The target is Calmodulin-2 from commelinids.

Target sequence: MADQLTDEQIAEFKEAFSLFDKDGDGCITTKELGTVMRSLGQNPTEAELQDMINEVDADGNGTIDFPEFLNLMAKKMKDTDSEEELKEAFRVFDKDQNGFISAAELRHVMTNLGEKLTDEEVDEMIREADVDGDGQINYEEFVKVMMAK

Starting minibinder sequence: SEEEERLERQVRRLELFLRMYEAAVKEQLEEEVGPRASPEQFRRMVRAEIERLVRILEEFMPEVVRSPLFQEYYRRLMEEFEEEMRERARRR

Here is the predicted structure of the unmutated complex.
Amino acid sequence: MADQLTDEQIAEFKEAFSLFDKDGDGCITTKELGTVMRSLGQNPTEAELQDMINEVDADGNGTIDFPEFLNLMAKKMKDTDSEEELKEAFRVFDKDQNGFISAAELRHVMTNLGEKLTDEEVDEMIREADVDGDGQINYEEFVKVMMAK
Amino acid sequence: SEEEERLERQVRRLELFLRMYEAAVKEQLEEEVGPRASPEQFRRMVRAEIERLVRILEEFMPEVVRSPLFQEYYRRLMEEFEEEMRERARRR
């Protein structure tokens, strides 16, 4: 169940949280919330992050303790179904957060990190997802191509 | 047969997506936590992301993810990942 965190998940969350708890006092800044969440594979929108900050930082003191962070993570996972999780994972490719992935960005990522995919393999995947041939891929189109028989 | 060909295409698409995802996640995590995380912490974080995506994909395409063809690819992918992370640890 997404709303029941395992001990392993809690340990992973604590490890990531601790990377930003510089003083060891059990707190991170609200400015660090997004970074900690992204280090855990979550890619919240800016609006989602602001909502989370408003929920836990009513006093405006700029800090979040681990119990508060854990509750935010548990709620996020409970409120997100699998289709939304998959779309959120695709946000790793959409650095502009505009809902589109350029074919150039995908190729750049694959080439820069030394992956062994051939240019033809990358081109084929992009061509299947980019139905209009305009070099822009909507997340929904990309997911549908990936799931097509 | 047509059914076997369809499965092979679906497995190939997931293989390509996983490779793209791993590359993008490594880039993102290097930017977000690279200076702060030890090589072992970085390895665990990237691995957790790959494993999370595979669990999500299994919900959408269980026949493909559970197939012997995909599982053999996934095993090799993770072995190559672990070897890469050991090399990274020696350089840092």

Every structure here is predicted, and every statement about binding is inferred from those predictions rather than measured.

R13M/A24F/Q28Y changes the first helix of the starting binder, our parent. Its Arg13 lies on the target's Met146 and hydrogen-bonds to the Ala148 backbone, Ala24 sits against target Val92 and Phe93, and Gln28 meets target Arg38 and Val92. The variant's engagement with the target likely fades sharply. No reliable bound arrangement emerges. The new rings may crowd the surface around Val92, but the mutations cannot be judged separately.

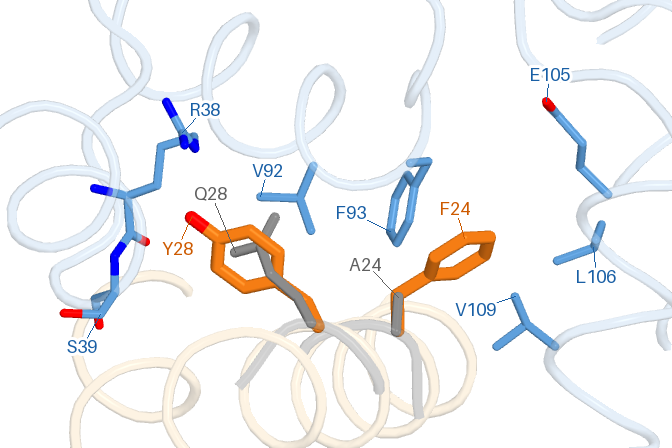
A24F and Q28Y near target Arg38, Val92 and Phe93, with old side chains gray, new ones orange and target residues blue. The close-ups each come from a single predicted structure, whose polar contacts are dashed; the text counts only contacts that most of the models share.

M20E/A23T/A24F alters the same helix. Binder Met20 nestles among the target's Phe93, Leu106, Met110 and Phe142, Ala23 touches target Leu113, and Ala24 faces Val92 and Phe93. In the parent, this set seems strongly unfavorable to predicted binding. Again the complex cannot be modelled with confidence. Burying a carboxylate in a greasy pocket should be costly, though A24F, common to both variants, is also suspect.

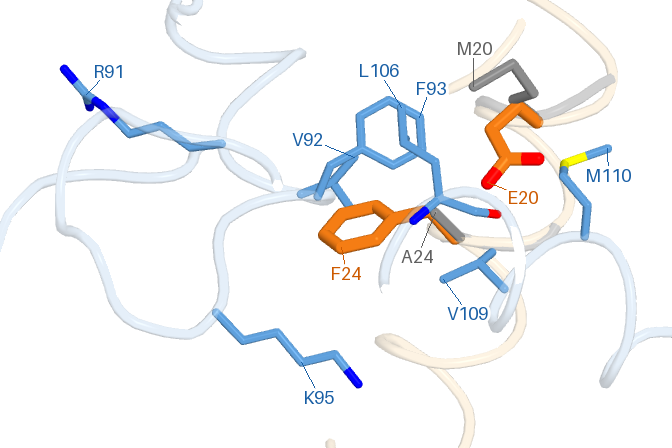
M20E and A24F, laid onto the parent's pose, near target Val92, Phe93, Leu106 and Met110.

E27W replaces a binder glutamate that forms a salt bridge with target Lys95. Against the parent, the predicted advantage goes to the parent. The tryptophan finds no stable partner, so it apparently surrenders a charge pair for little in return.

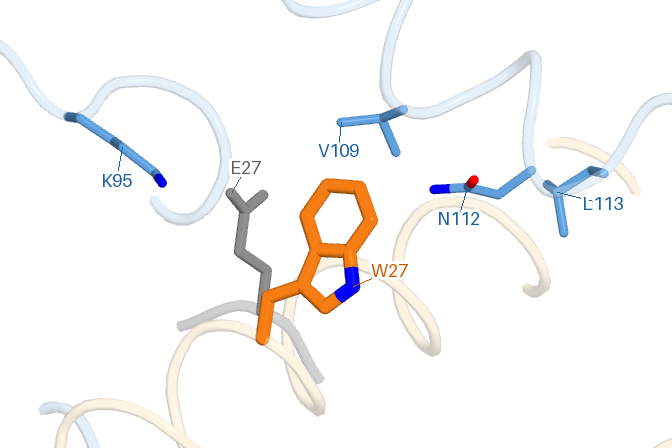
E27W near target Lys95, Asn112 and Leu113.

Y21A removes the binder ring that rests on target Ala89 and Val92. Engagement likely weakens greatly, and the prediction settles on no dependable complex. With nothing else changed, this marks Tyr21 as an anchor, presumably because a methyl group cannot cover that hydrophobic patch.

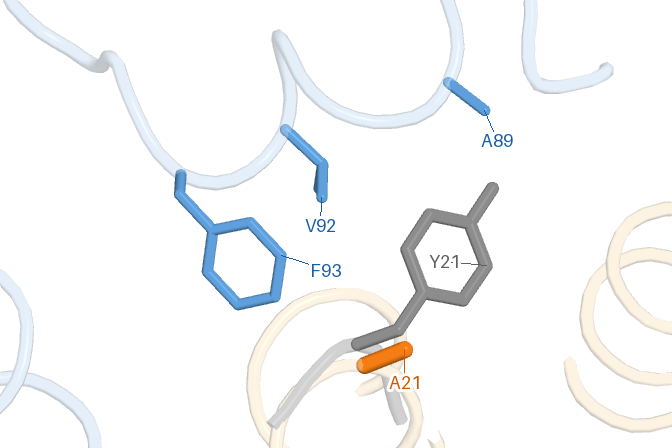
Y21A beside target Ala89, Val92 and Phe93.

E49R reverses a charge on the binder's second helix, where Glu49 touches target Gly41 and hydrogen-bonds to its backbone. The mutation appears favorable to modelled binding, and this variant becomes the parent. Arg49 donates a hydrogen bond to the target's Ser39 backbone and lies along Leu40 and Gly41. Arginine probably suits the exposed carbonyls at this helix end, as well as the target's overall acidity. Binder Ala37 and Ala48 also reach target Leu19 and Glu12, respectively, while some packing on target Arg38 is lost.

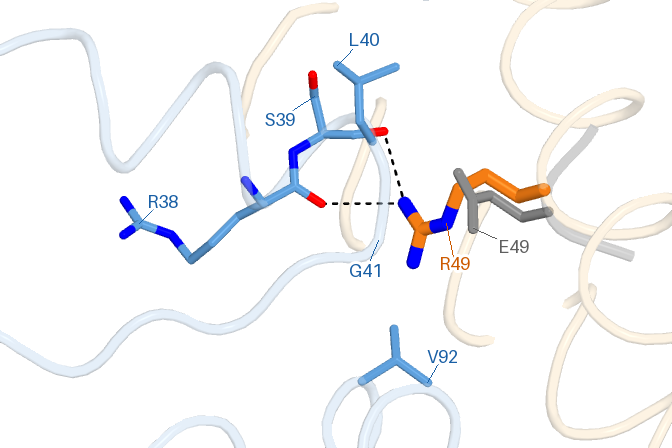
E49R beside target Ser39, Leu40 and Gly41.

L14W enlarges a binder leucine that only grazes target Met146. In predicted binding, variant and parent tie, so Leu14 stays. The indole contacts target Phe90 and Met146 and hydrogen-bonds to the latter's backbone, but binder Phe17 loses target Leu86, perhaps cancelling the gain.

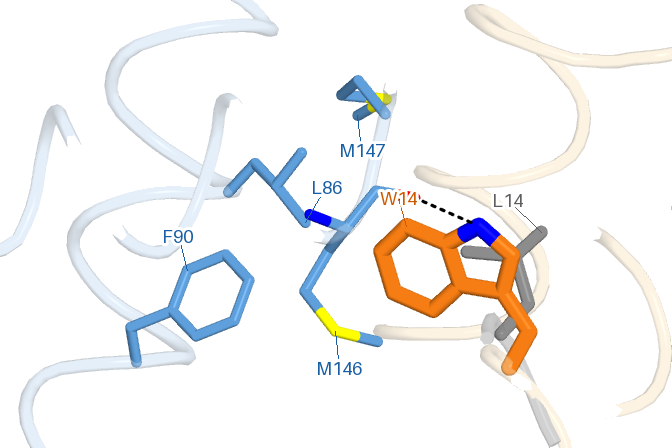
L14W near target Leu86, Phe90 and Met146.

Q41H/E59Y/F60Y changes the second helix. Binder Gln41 touches target Glu15, Glu59 hydrogen-bonds to target Ser82, and Phe60 leans on target Glu83 and Met147. Engagement likely falls off steeply. His41 adds target Leu19, both tyrosines touch Ser82, and Tyr60 bonds to the Glu83 backbone. However, binder Arg36, Met45 and Arg49 all lose contacts, suggesting that the new rings unsettle the fit farther away.

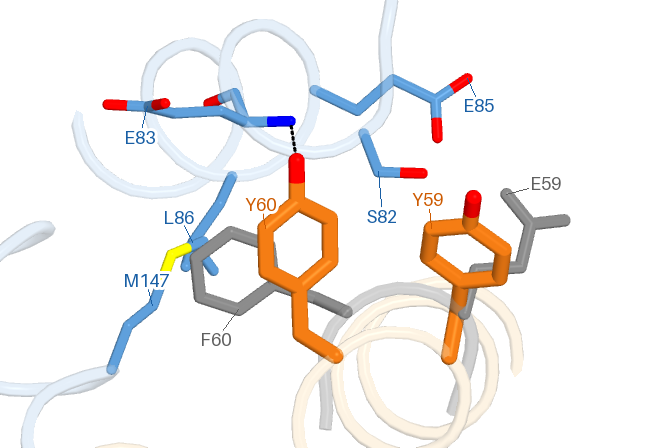
E59Y and F60Y near target Ser82, Glu83 and Met147.

M20N/E32Q/R49M alters the binder's pocket-filling Met20, its Glu32, paired with target Arg38, and its Arg49, bonded to the target's Ser39 backbone. Together these seem unfavorable to predicted binding. Asn20 touches target Phe93, Met110 and Met125 but misses Leu106 and Phe142. Gln32 and Met49 pack against the target without the former salt bridge and hydrogen bond. Any of these losses could matter, though both variants with a polar residue 20 do poorly.

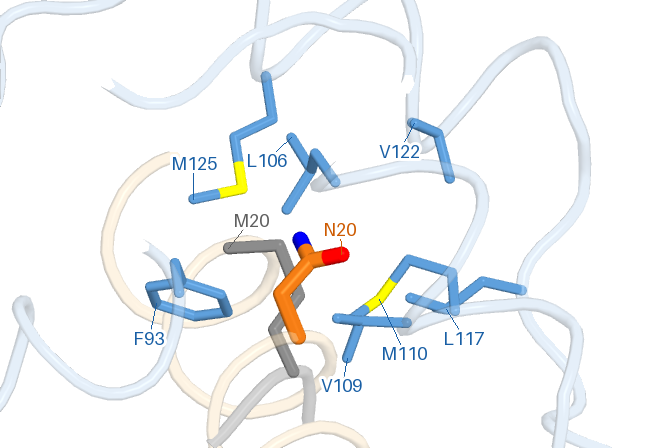
M20N among target Phe93, Leu106, Met110 and Met125.

R36S shortens a binder arginine that lies across target Leu19 and Phe20 and hydrogen-bonds to the Leu19 backbone. The parent has the advantage in computed binding. Serine merely brushes target Leu19 and Lys22, probably lacking the reach for either the packing or the bond.

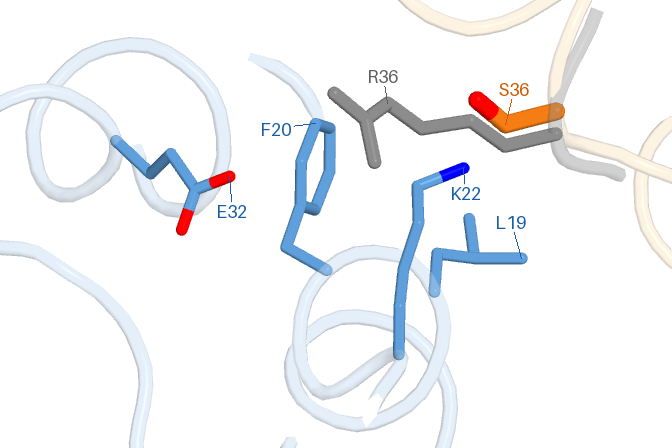
R36S near target Leu19, Phe20 and Lys22.

Y21Q/A37V/R49Y changes binder Tyr21, on target Ala89 and Val92; Ala37, on target Leu19; and Arg49, along target Ser39 to Gly41. Engagement likely fades a great deal. Val37 keeps Leu19, but Gln21 retains only Ala89, now with a backbone hydrogen bond, and Tyr49 only Gly41. The binder's salt bridge to Lys95 also disappears. Given Y21A, losing the Tyr21 ring is a plausible cause, although it is not isolated here.

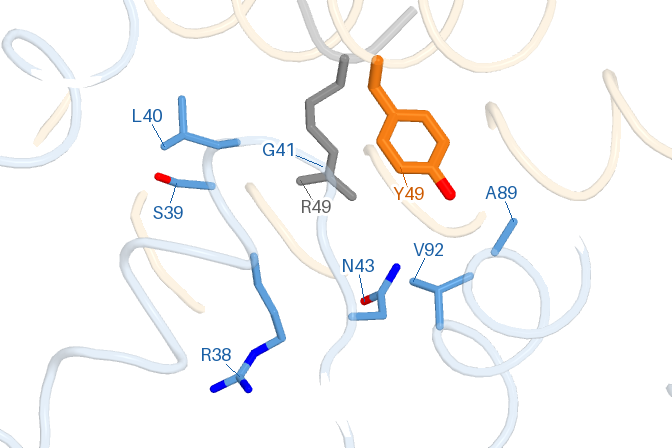
R49Y near target Ser39, Leu40 and Gly41.

L16I/E32L/F60L replaces binder Leu16, on target Leu117 and Met125; Glu32, paired with target Arg38; and Phe60, on target Glu83 and Met147. The combination appears strongly favorable to predicted binding and becomes the new parent. Ile16 keeps the same partners. Leu32 trades the salt bridge for packing on target Thr35, Arg38 and Ser39, while Leu60 adds target Ser82 and Leu86. Aliphatic side chains may simply fit these surfaces more snugly, but no single mutation can take the credit.

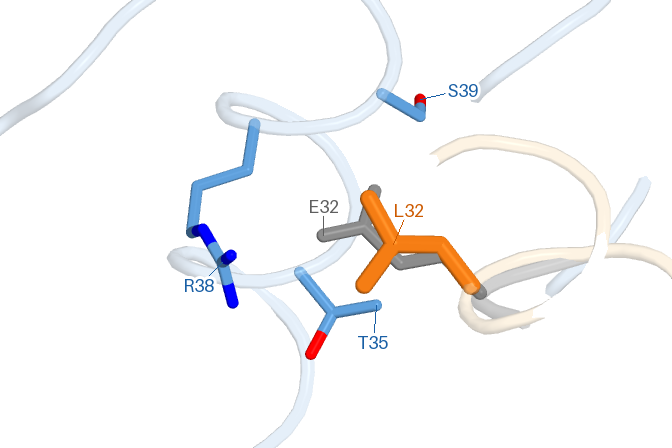
E32L against target Thr35, Arg38 and Ser39.

L14W returns in this parent, whose Leu14 now rests on target Met146. The predicted comparison is a draw, and the mutation is not kept. Trp14 reaches target Leu86 and Phe90 and bonds to the Met146 backbone; the contacts do not explain why this brings no benefit.

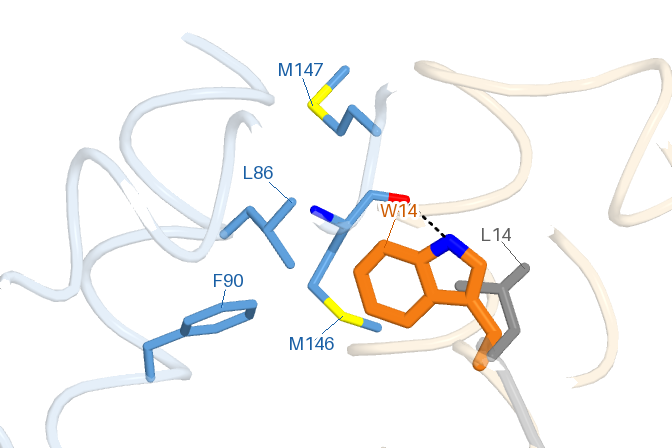
L14W near target Leu86, Phe90 and Met146.

L14W/P35E/E80D combines that swap beside target Met146 with changes to binder Pro35, which has no lasting partner, and Glu80, which skims target Lys116. Engagement likely remains steady, leaving the parent in place. Trp14 contacts target Leu86 and Met146, while Glu35 and Asp80 stay peripheral, probably too remote to matter.

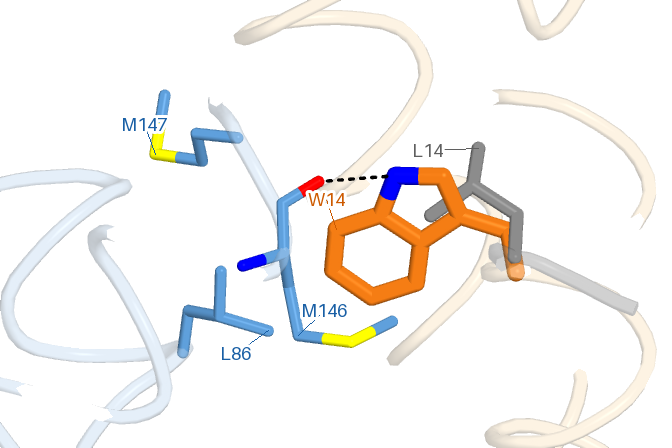
L14W beside target Leu86, Met146 and Met147.

R12H/L14W/V46A changes binder Arg12, salt-bridged to target Glu121; Leu14, on target Met146; and Val46, which makes no consistent target contact. The set seems inconsequential for modelled binding and is not adopted. Trp14 again spans target Leu86, Phe90 and Met146. His12 scarcely reaches Glu121, and binder Arg13 loses its pairing with target Glu128, so these salt bridges may be dispensable, or offset by the tryptophan.

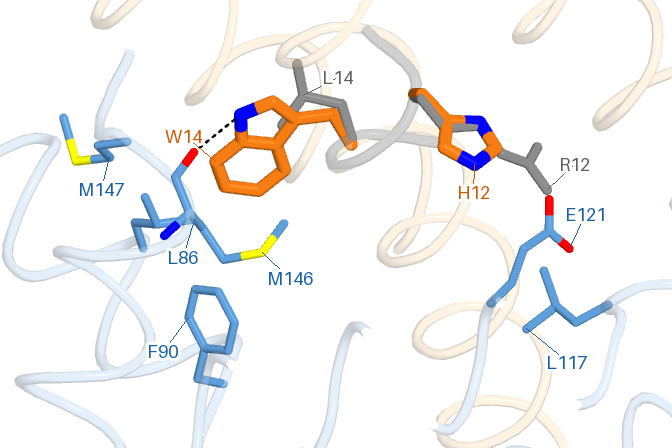
R12H and L14W near target Glu121, Phe90 and Met146.

V46A alone trims that binder valine lying outside the interface. Predicted binding ties with the parent's, and Val46 stays. Binder Phe17 slips off target Phe90, but the alanine touches no target residue either, which probably explains the indifference.

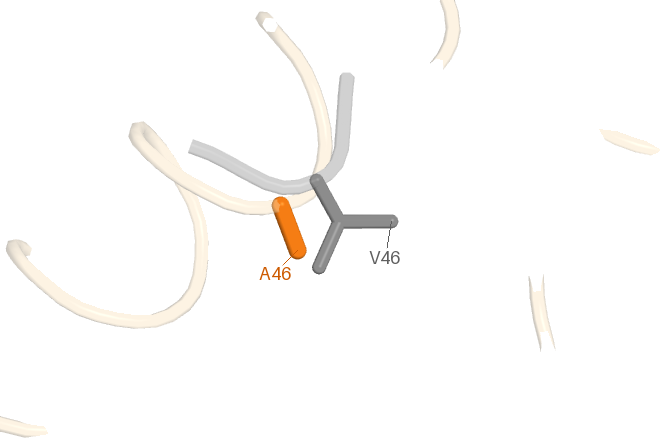
V46A, with no target residue close enough to draw.

L14W/E80D/E84S pairs the swap at target Met146 with changes on the binder's fourth helix, where Glu80 skims target Lys116 and Glu84 forms a salt bridge with it. Engagement likely holds level, so the parent stands. Trp14 meets target Leu86 and Met146. Ser84 lets go of Lys116 and Asp80 takes over, apparently an even exchange.

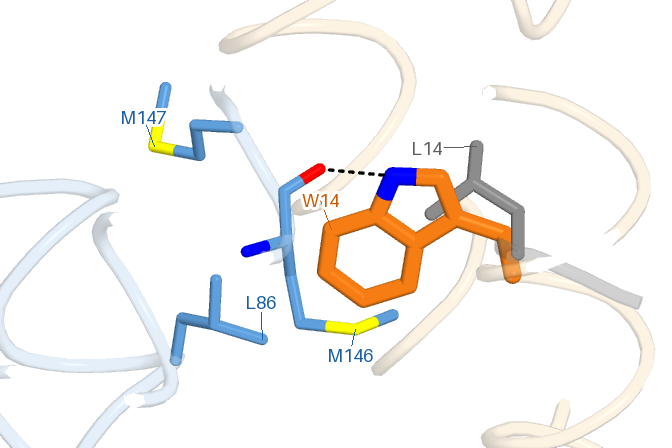
L14W near target Leu86, Met146 and Met147.

The best design overall is the starting binder with L16I/E32L/E49R/F60L. It is predicted to bind far better than the start, with a confidently modelled interface.

Final sequence: SEEEERLERQVRRLEIFLRMYEAAVKEQLEELVGPRASPEQFRRMVRARIERLVRILEELMPEVVRSPLFQEYYRRLMEEFEEEMRERARRR

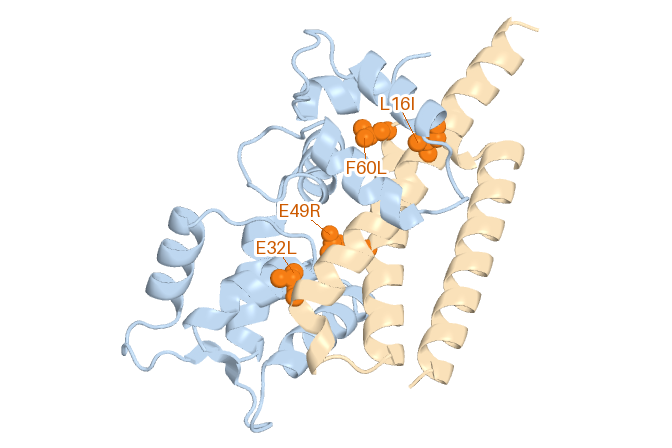
The whole final complex, with the target pale blue, the binder pale orange and side chains that differ from the start as orange spheres.

The predictions favor a binder whose first helix presents hydrophobic side chains to the target's C-terminal lobe: Ile16 on Leu117 and Met125, Phe17 among Leu86, Phe90, Phe93, Phe142 and Met146, Met20 on Phe93 and Leu106, and especially Tyr21 on Ala89 and Val92. They also favor leucines at binder positions 32 and 60, though these were tested only together with Ile16. Around this core, the binder does best with Glu27 facing target Lys95, and with long arginines at 36 and 49 reaching the backbone at target Leu19 and Ser39.

Avoid removing the Tyr21 ring, shortening Arg36 to serine or replacing Glu27 with tryptophan. Polar residues at binder position 20, phenylalanine at 24 and tyrosines at 59 and 60 also look unfavorable, although that evidence comes only from combined mutations. Extra bulk at 14 and the changes tried at 12, 35, 46, 80 and 84 make little predicted difference.